The target was a DUF2513 domain-containing protein from Haematobacter missouriensis. Its site lay near the end of the chain, where alanine- and glycine-rich helical surfaces, edged with basic side chains, led into a leucine-bearing tail.

Target sequence: MKERRCEAWTCCDSLALPPSLVSRLRWSETMKKDDECFRQLMFELEAGEDWVHYISLDEGDYASEKRYYHALMLADAGALEVSGKHSDHFRIRDQGYTLLAVMRDANAWGKVKAGAKAAGGYGARALLAAAEAYAVARVKQHLGLPLS

Starting design, a 93-residue minibinder: SVEYFDELFDQLESYSPKQAPQTAFEIWIYGLDDDDDDEDFEELADLFEEVADAAEEADEDEDDEERRERFREAFERFREVFLKILERREERQ

Co-folded model of the target and the binder:
């Protein structure tokens, strides 16, 4: 590993520890996906009076950090749209409403979580994919269409 | 009907760890809508999670025959319970 040393003391922070890798690992290891956090966040956004919601990142406040990064995970998955100069304004996209529909029903939500585990765990992308699969199967059932 | 779903399960000839869990999920949702019996749901959910776990393990090492056999066993347990629940509900109708 070649190091790039800056003799100014500020550069030592990036070189004194396993460098930028530590930052990336710490982020991914300290911010676990929490399916109930996703659920509560979607309910709060739906209940809001505005079409666009402000979600700030208050550094040092774990609850704020957890909530903000879960919103970003939902945006990366396509359930929310993120905007604004600081990536802190969110609105629900069409795919997000599919997810909300299953989140409102505990039975549907339980099944969607089981399906997400089969698709790779409780990440926002897997939950959304399972919610879409749930919706398709349910529509076919209600219309009397064959599954295959 | 139970025969329809039994045939759908048979169509999963190789029980591919990558595809079978998603197909089983779709069969579960399609066949057992509006289930009020919490015990049936919990049993199927537990078995489905076993299928998902076993599929992930089998997919990690495709040459591990023991992992593939555990996946097939988990899938067959899910299938047996699903079909028994479906049959019981059809008898009540």
């Amino acid at each position: 590993m070649k190091e790039r040393r800056c003799e100014a003391w500020t550069c030592c922070d990036s070189l004194a520890l396993p460098p930028s890798l530590v930052s990336r690992l710490r982020w991914s290891e300290t911010m676990k996906k929490d399916d109930e956090c996703f659920r509560q966040l979607m309910f709060e956004l739906e209940a809001g009076e505005d079409w666009v919601h402000y979600i700030s990142l208050d550094e040092g406040d774990y609850a704020s950090e957890k909530r903000y990064y879960h919103a970003l995970m939902l945006a990366d998955a396509g359930a929310l749209e993120v905007s604004g100069k600081h990536s802190d304004h969110f609105r629900i996209r069409d795919q997000g409403y599919t997810l909300l529909a299953v989140m409102r029903d505990a039975n549907a939500w339980g099944k969607v979580k089981a399906g997400a585990k089969a698709a790779g765990g409780y990440g926002a992308r897997a939950l959304l994919a399972a919610a879409e699969a749930y919706a398709v199967a349910r529509v076919k059932q209600h219309l009397g269409l064959p599954l295959s | 009907s139970v025969e329809y779903f039994d045939e759908l399960f048979d169509q999963l000839e190789s029980y591919s760890p990558k595809q079978a869990p998603q197909t089983a999920f779709e069969i579960w949702i399609y066949g057992l809508d509006d289930d009020d019996d919490d015990e049936d749901f919990e049993e199927l959910a537990d078995l489905f999670e076993e299928v998902a776990d076993a599929a992930e393990e089998a997919d990690e090492d495709e040459d591990d025959e023991e992992r593939r056999e555990r996946f097939r066993e988990a899938f067959e347990r899910f299938r047996e319970v699903f079909l028994k629940i479906l049959e019981r509900r059809e008898e009540r109708q």

All structures and binding effects described here were computed, and none were measured.

At the start, the binder's first helix met target Leu147, its second spanned target residues from Lys111 to the tail, and its third lay along target Gly110 to Ala118. Every target residue named here is numbered above 100, and every binder residue below. Each trial edited the parent, meaning the best design so far.

In the first trial, p.Asp34Asn had essentially no effect on predicted binding. The binder's loop aspartate had only grazed target Arg138, whereas asparagine hydrogen-bonded to Asp105 and Tyr134. New bonds at an exposed position may merely replace those made with water. The edit was not kept.

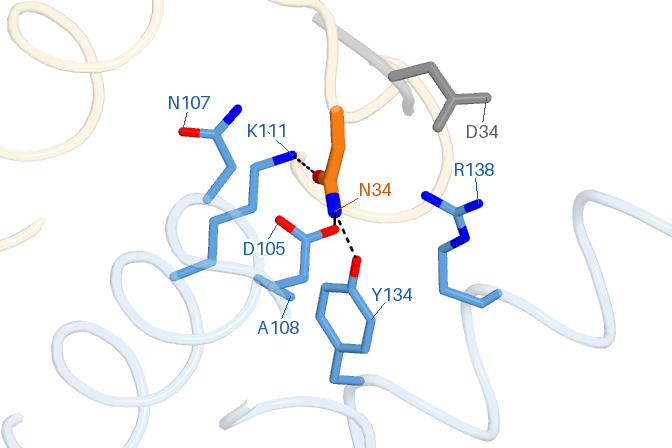
Binder edit p.Asp34Asn near target Asp105, Tyr134 and Arg138, with the old side chain gray, the new one orange and target residues blue. Only one of the repeated predictions is pictured each time, with dashes for its possible hydrogen bonds; the text goes by what most predictions agree on, which may be fewer bonds.

In predicted binding, the p.Ile29Ala variant was improved. Isoleucine, in the second helix, had touched target Lys111, Tyr134, Ala137 and Arg138. Alanine retained only the Tyr134 contact and a backbone hydrogen bond to Arg138, but binder Phe25 now reached Val112 and Ala130. The smaller side chain probably let the helix settle more snugly. This variant became the parent.

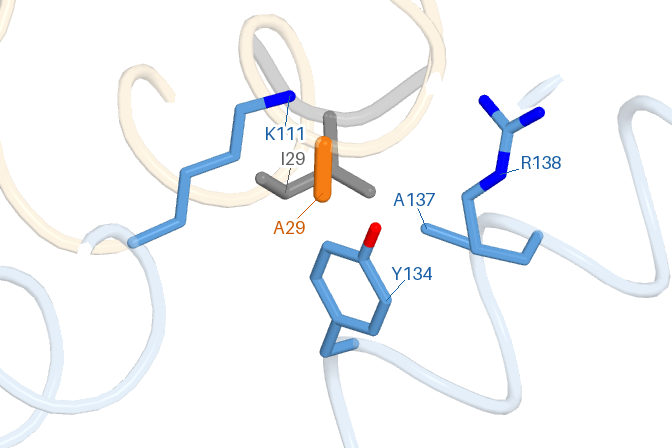
Binder edit p.Ile29Ala beside target Lys111, Tyr134, Ala137 and Arg138.

Binding was next modelled for p.Leu8Gln with p.Tyr30Ala and p.Gly31Gln, and the result was a loss relative to the parent. Gln8, in the first helix, largely gave up leucine's contact with target Leu147. Ala30 lost tyrosine's reach to Lys140 and its hydrogen bond to the Leu145 backbone. Gln31 gained a backbone bond to Lys111, though replacing glycine may have strained the loop. No edit could be blamed individually, and none was kept.

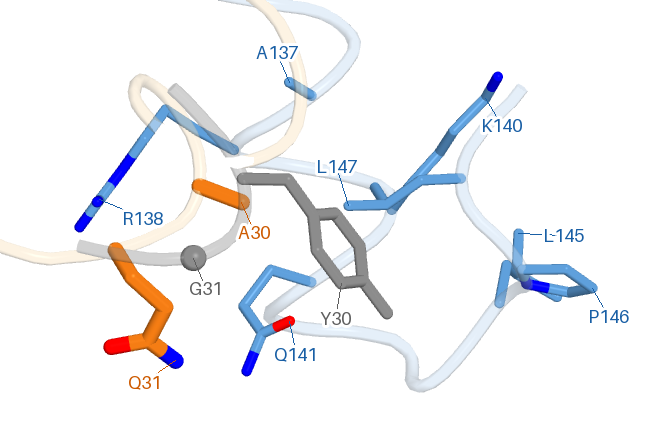
Binder edits p.Tyr30Ala and p.Gly31Gln near target Ala137, Arg138, Gln141 and Leu147.

With p.Trp28Met, p.Tyr30Leu and p.Glu49Lys, the predicted interaction was severely undermined. The binder shifted, and Met28 lay against target Ala118 and Ala119, whereas tryptophan had covered Lys111 and Ala114. Leu30 lost touch with the tail. In the third helix, charge reversal at position 49 removed a salt bridge to Lys117 and may have introduced repulsion. The parent stood.

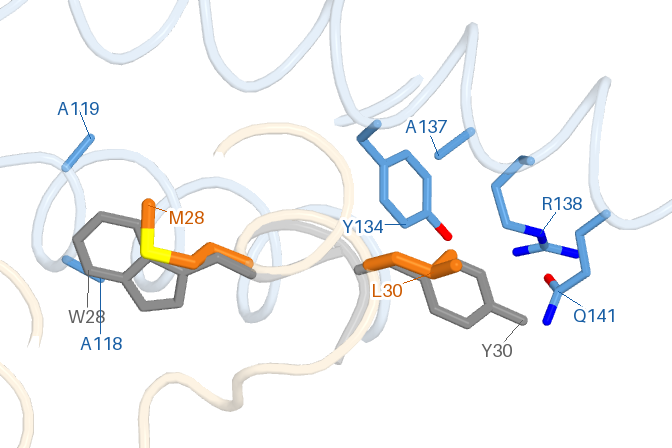
Binder edits p.Tyr30Leu and p.Trp28Met near target Ala118, Ala119, Ala137 and Gln141, with the old binder overlaid on the new pose.

Together, p.Tyr4Leu, p.Tyr30Ala and p.Asp36Val greatly weakened predicted binding. The variant could not be placed reliably, so its contacts were unknown. In the parent, Tyr4 and Tyr30 had hydrogen-bonded to the backbone of the target's tail, and loop residue Asp36 had paired with Lys111. None of the nonpolar replacements could supply those side-chain bonds. The set was discarded.

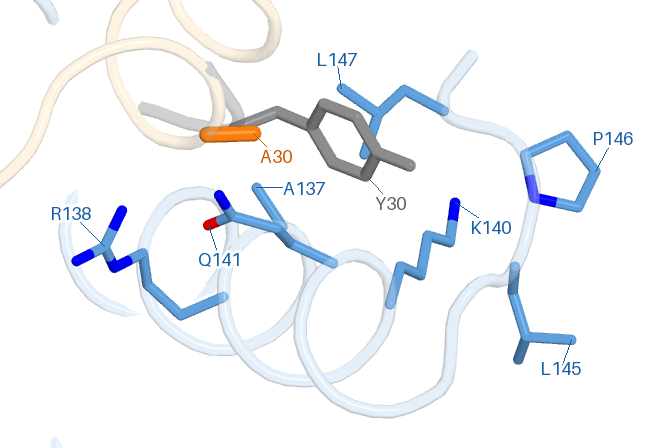
Binder edit p.Tyr30Ala near target Lys140, Gln141, Leu145 and Leu147.

As to predicted binding, the variant carrying p.Asp36Asn, p.Glu49Gln and p.Ala52Val was about unchanged. Salt bridges to target Lys111 and Lys117 disappeared, but Gln49 hydrogen-bonded to Lys117, and Val52 extended alanine's Ala118 contact to that lysine. Either the bridges contributed little or the new contacts compensated. The parent was retained.

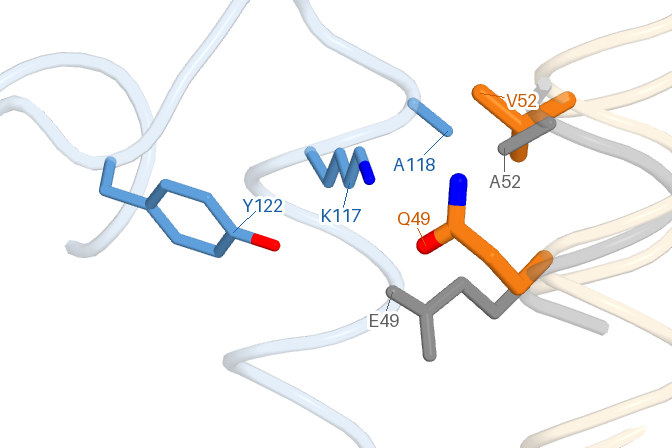
Binder edits p.Glu49Gln and p.Ala52Val beside target Lys117 and Ala118.

For p.Asp38Tyr, the computed result was approximate parity with the parent. The aspartate, in the third helix, had only brushed target Asn107, and tyrosine found no lasting partner. The position appeared too peripheral to use an aromatic ring, and the edit was dropped.

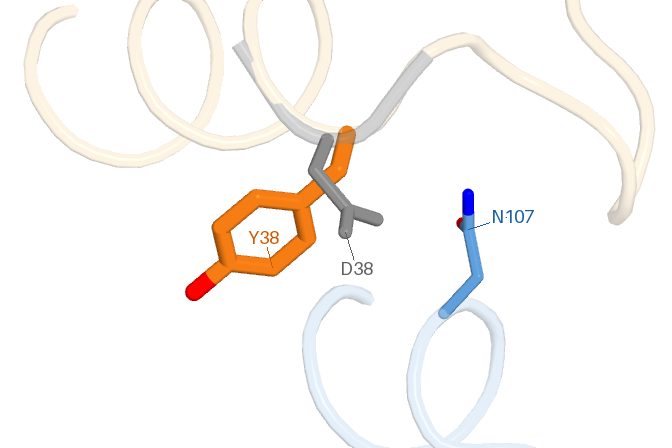
Binder edit p.Asp38Tyr near target Asn107.

Through p.Leu8Gln, p.Tyr30Ala and p.Phe75Val, the predicted interaction was reinforced. This time Gln8 both lay against target Leu147 and hydrogen-bonded to its backbone. Ala30 kept contact with Ala137, Gln141 and Leu147, while binder Tyr4 met Gln141 and Gly144 and took over the bond to the Leu145 backbone. Position 75, in the fourth helix, was away from the target before and after.

The same edits at positions 8 and 30 had lost when accompanied by p.Gly31Gln. That suggested a cost to replacing Gly31, an indirect benefit from Val75, or both. All three edits entered the new parent.

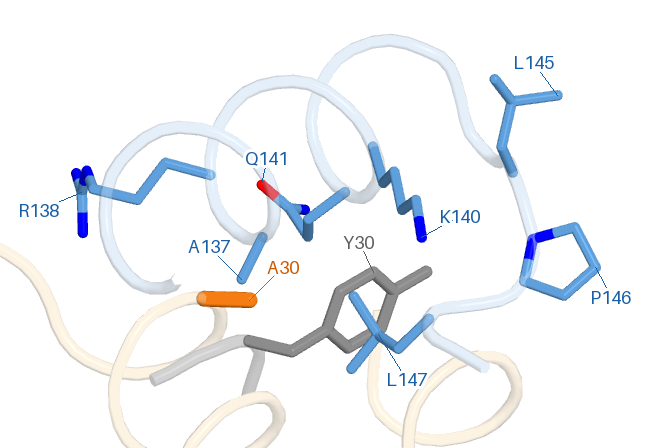
Binder edit p.Tyr30Ala beside target Ala137, Gln141, Leu145 and Leu147.

The combination of p.Thr23Gln, p.Glu26Leu and p.Leu32Pro improved predicted binding. Glu26 had rested against target Ala137 and Leu147, and leucine now lay against Ala133 and Leu147, plausibly a better match for such nonpolar neighbors. Gln23, like threonine, only skimmed the tail. Pro32 gave up a backbone bond to Lys111 but may have stiffened the loop, where binder Gly31 gained one to Arg138. The credit could not be divided, and all three were carried forward.

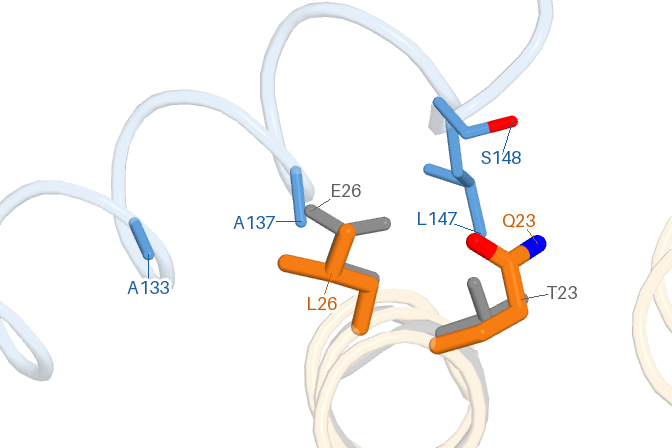
Binder edits p.Glu26Leu and p.Thr23Gln near target Ala133, Ala137, Leu147 and Ser148.

In modelled binding, the variant with p.Gln8Glu, p.Asp33Asn and p.Phe41Ala was badly impaired. No dependable arrangement of the complex emerged. Asn33 should have eased the parent's like-charge encounter with target Asp105. However, Glu8 put a charge where glutamine had bonded to Leu147, and Ala41 removed a third-helix ring that had covered Asn107, Gly110 and Lys111. Either could have been costly, and the parent remained.

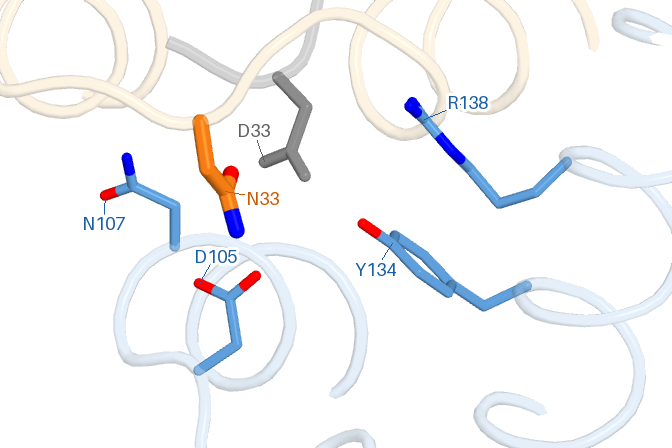
Binder edit p.Asp33Asn near target Asp105, Asn107 and Arg138, with the variant overlaid on the earlier design's pose.

Binding was then computed for p.Gln8Phe, p.Asp33Tyr and p.Phe48Asn, and the result was a large loss relative to the parent. Phe8 touched target Pro146 and Leu147 but lost the backbone bond, while Tyr33 replaced the like-charge encounter with a hydrogen bond to Asp105. Asn48 abandoned the flat patch of Ala114, Gly115 and Ala118 that phenylalanine had covered. Uncovering that nonpolar surface was a plausible, though not isolated, cause. Nothing was kept.

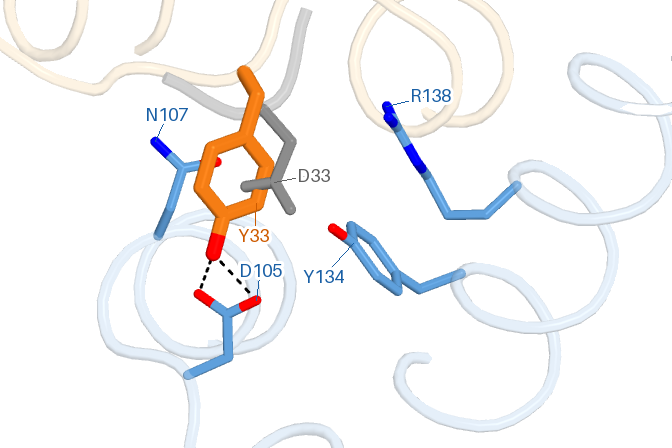
Binder edit p.Asp33Tyr beside target Asp105, Asn107 and Arg138.

Owing to p.Phe25Glu alone, the predicted interaction was undermined. The second-helix ring had lain across target Lys111, Val112, Gly115 and Ala130, whereas glutamate made only glancing contacts, and binder Phe41 also lost part of its footing. This largely nonpolar surface evidently suited a broad ring better than a carboxylate. Phe25 stayed.

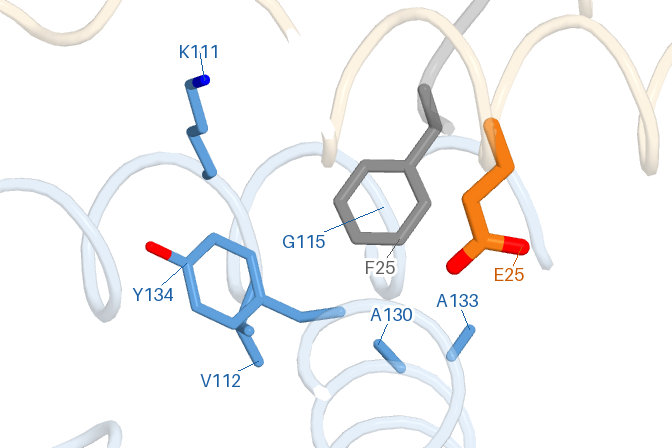
Binder edit p.Phe25Glu near target Lys111, Val112, Gly115 and Ala130.

Jointly, p.Ala30Tyr, p.Pro32Asp and p.Phe41Arg had little effect on predicted binding. Tyr30 reclaimed the bond to the target's Leu145 backbone as binder Tyr4 lost it, suggesting that the tyrosines were alternatives. Asp32 formed a salt bridge with Lys111 and hydrogen bonds to Asn107 and Tyr134, while Arg41 kept only the Asn107 contact. Gains and losses may have cancelled, and the parent was kept.

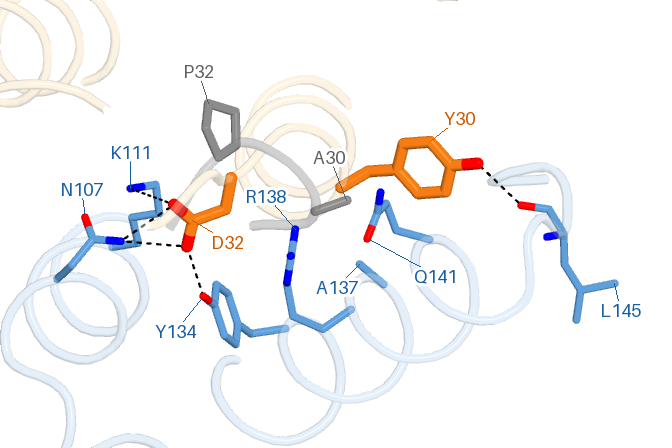
Binder edits p.Ala30Tyr and p.Pro32Asp near target Asn107, Lys111, Tyr134 and Leu145.

In terms of predicted binding, the variant bearing p.Tyr4Glu, p.Gln8Leu and p.Phe41Ser was markedly impaired. Glu4 lost tyrosine's hold on target Gln141, Gly144 and Leu145. Leu8 touched Leu147 without bonding to it, and binder Gln11 and Tyr15 lost their bonds to Ser148. Ser41 scarcely reached Asn107. Loosening both ends of the interface at once probably explained the loss, and the edits were discarded.

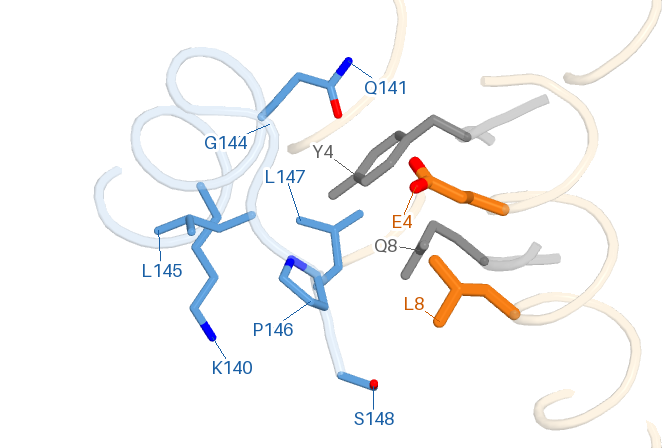
Binder edits p.Tyr4Glu and p.Gln8Leu beside target Gln141, Gly144, Leu145 and Leu147.

For p.Gln11Met, p.Phe25Trp and p.Ala52Ser, the modelled result was near parity with the parent. Trp25 covered target Lys111, Gly115, Ala133 and Tyr134 and hydrogen-bonded to the Lys111 backbone, consistent with a preference for an aromatic ring here. Met11 lost the bond to Ser148, and Ser52 drew back from Ala118. These edits were not adopted.

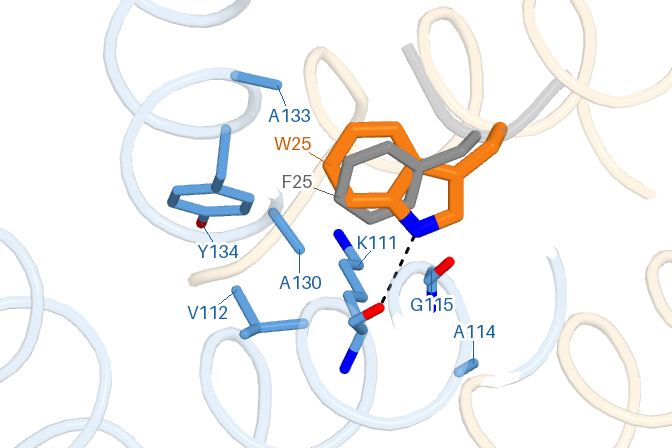
Binder edit p.Phe25Trp near target Lys111, Gly115, Ala133 and Tyr134.

The best design therefore carried p.Leu8Gln, p.Thr23Gln, p.Glu26Leu, p.Ile29Ala, p.Tyr30Ala, p.Leu32Pro and p.Phe75Val. Its predicted binding was far better than the starting design's, and its interface was modelled with confidence.

Final sequence: SVEYFDEQFDQLESYSPKQAPQQAFLIWAAGPDDDDDDEDFEELADLFEEVADAAEEADEDEDDEERRERFREAVERFREVFLKILERREERQ

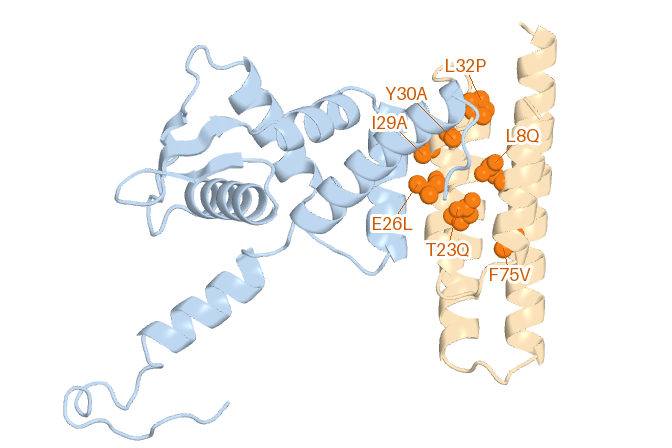
The final complex, with the target pale blue, the binder pale orange and side chains that differ from the start as orange spheres.

Overall, the predictions favored aromatic cover over the target's flat helical surface and small side chains where the binder's second helix approached it closely. Single edits supported phenylalanine over glutamate at binder position 25 and alanine over isoleucine at 29. Combined edits suggested keeping Trp28, Phe48 and Gly31, with a nonpolar side chain at 26 and either alanine or tyrosine at 30. Along the target's tail, they favored side chains that both made close contact and hydrogen-bonded to the backbone, as binder Tyr4 and Gln8 did.

The changes to avoid were a charge at binder position 25 and, less certainly, loss of Tyr4, a small residue at 41, a small polar one at 48, or a positive charge facing target Lys117. Added hydrogen bonds from the binder's acidic loop brought no clear predicted gain.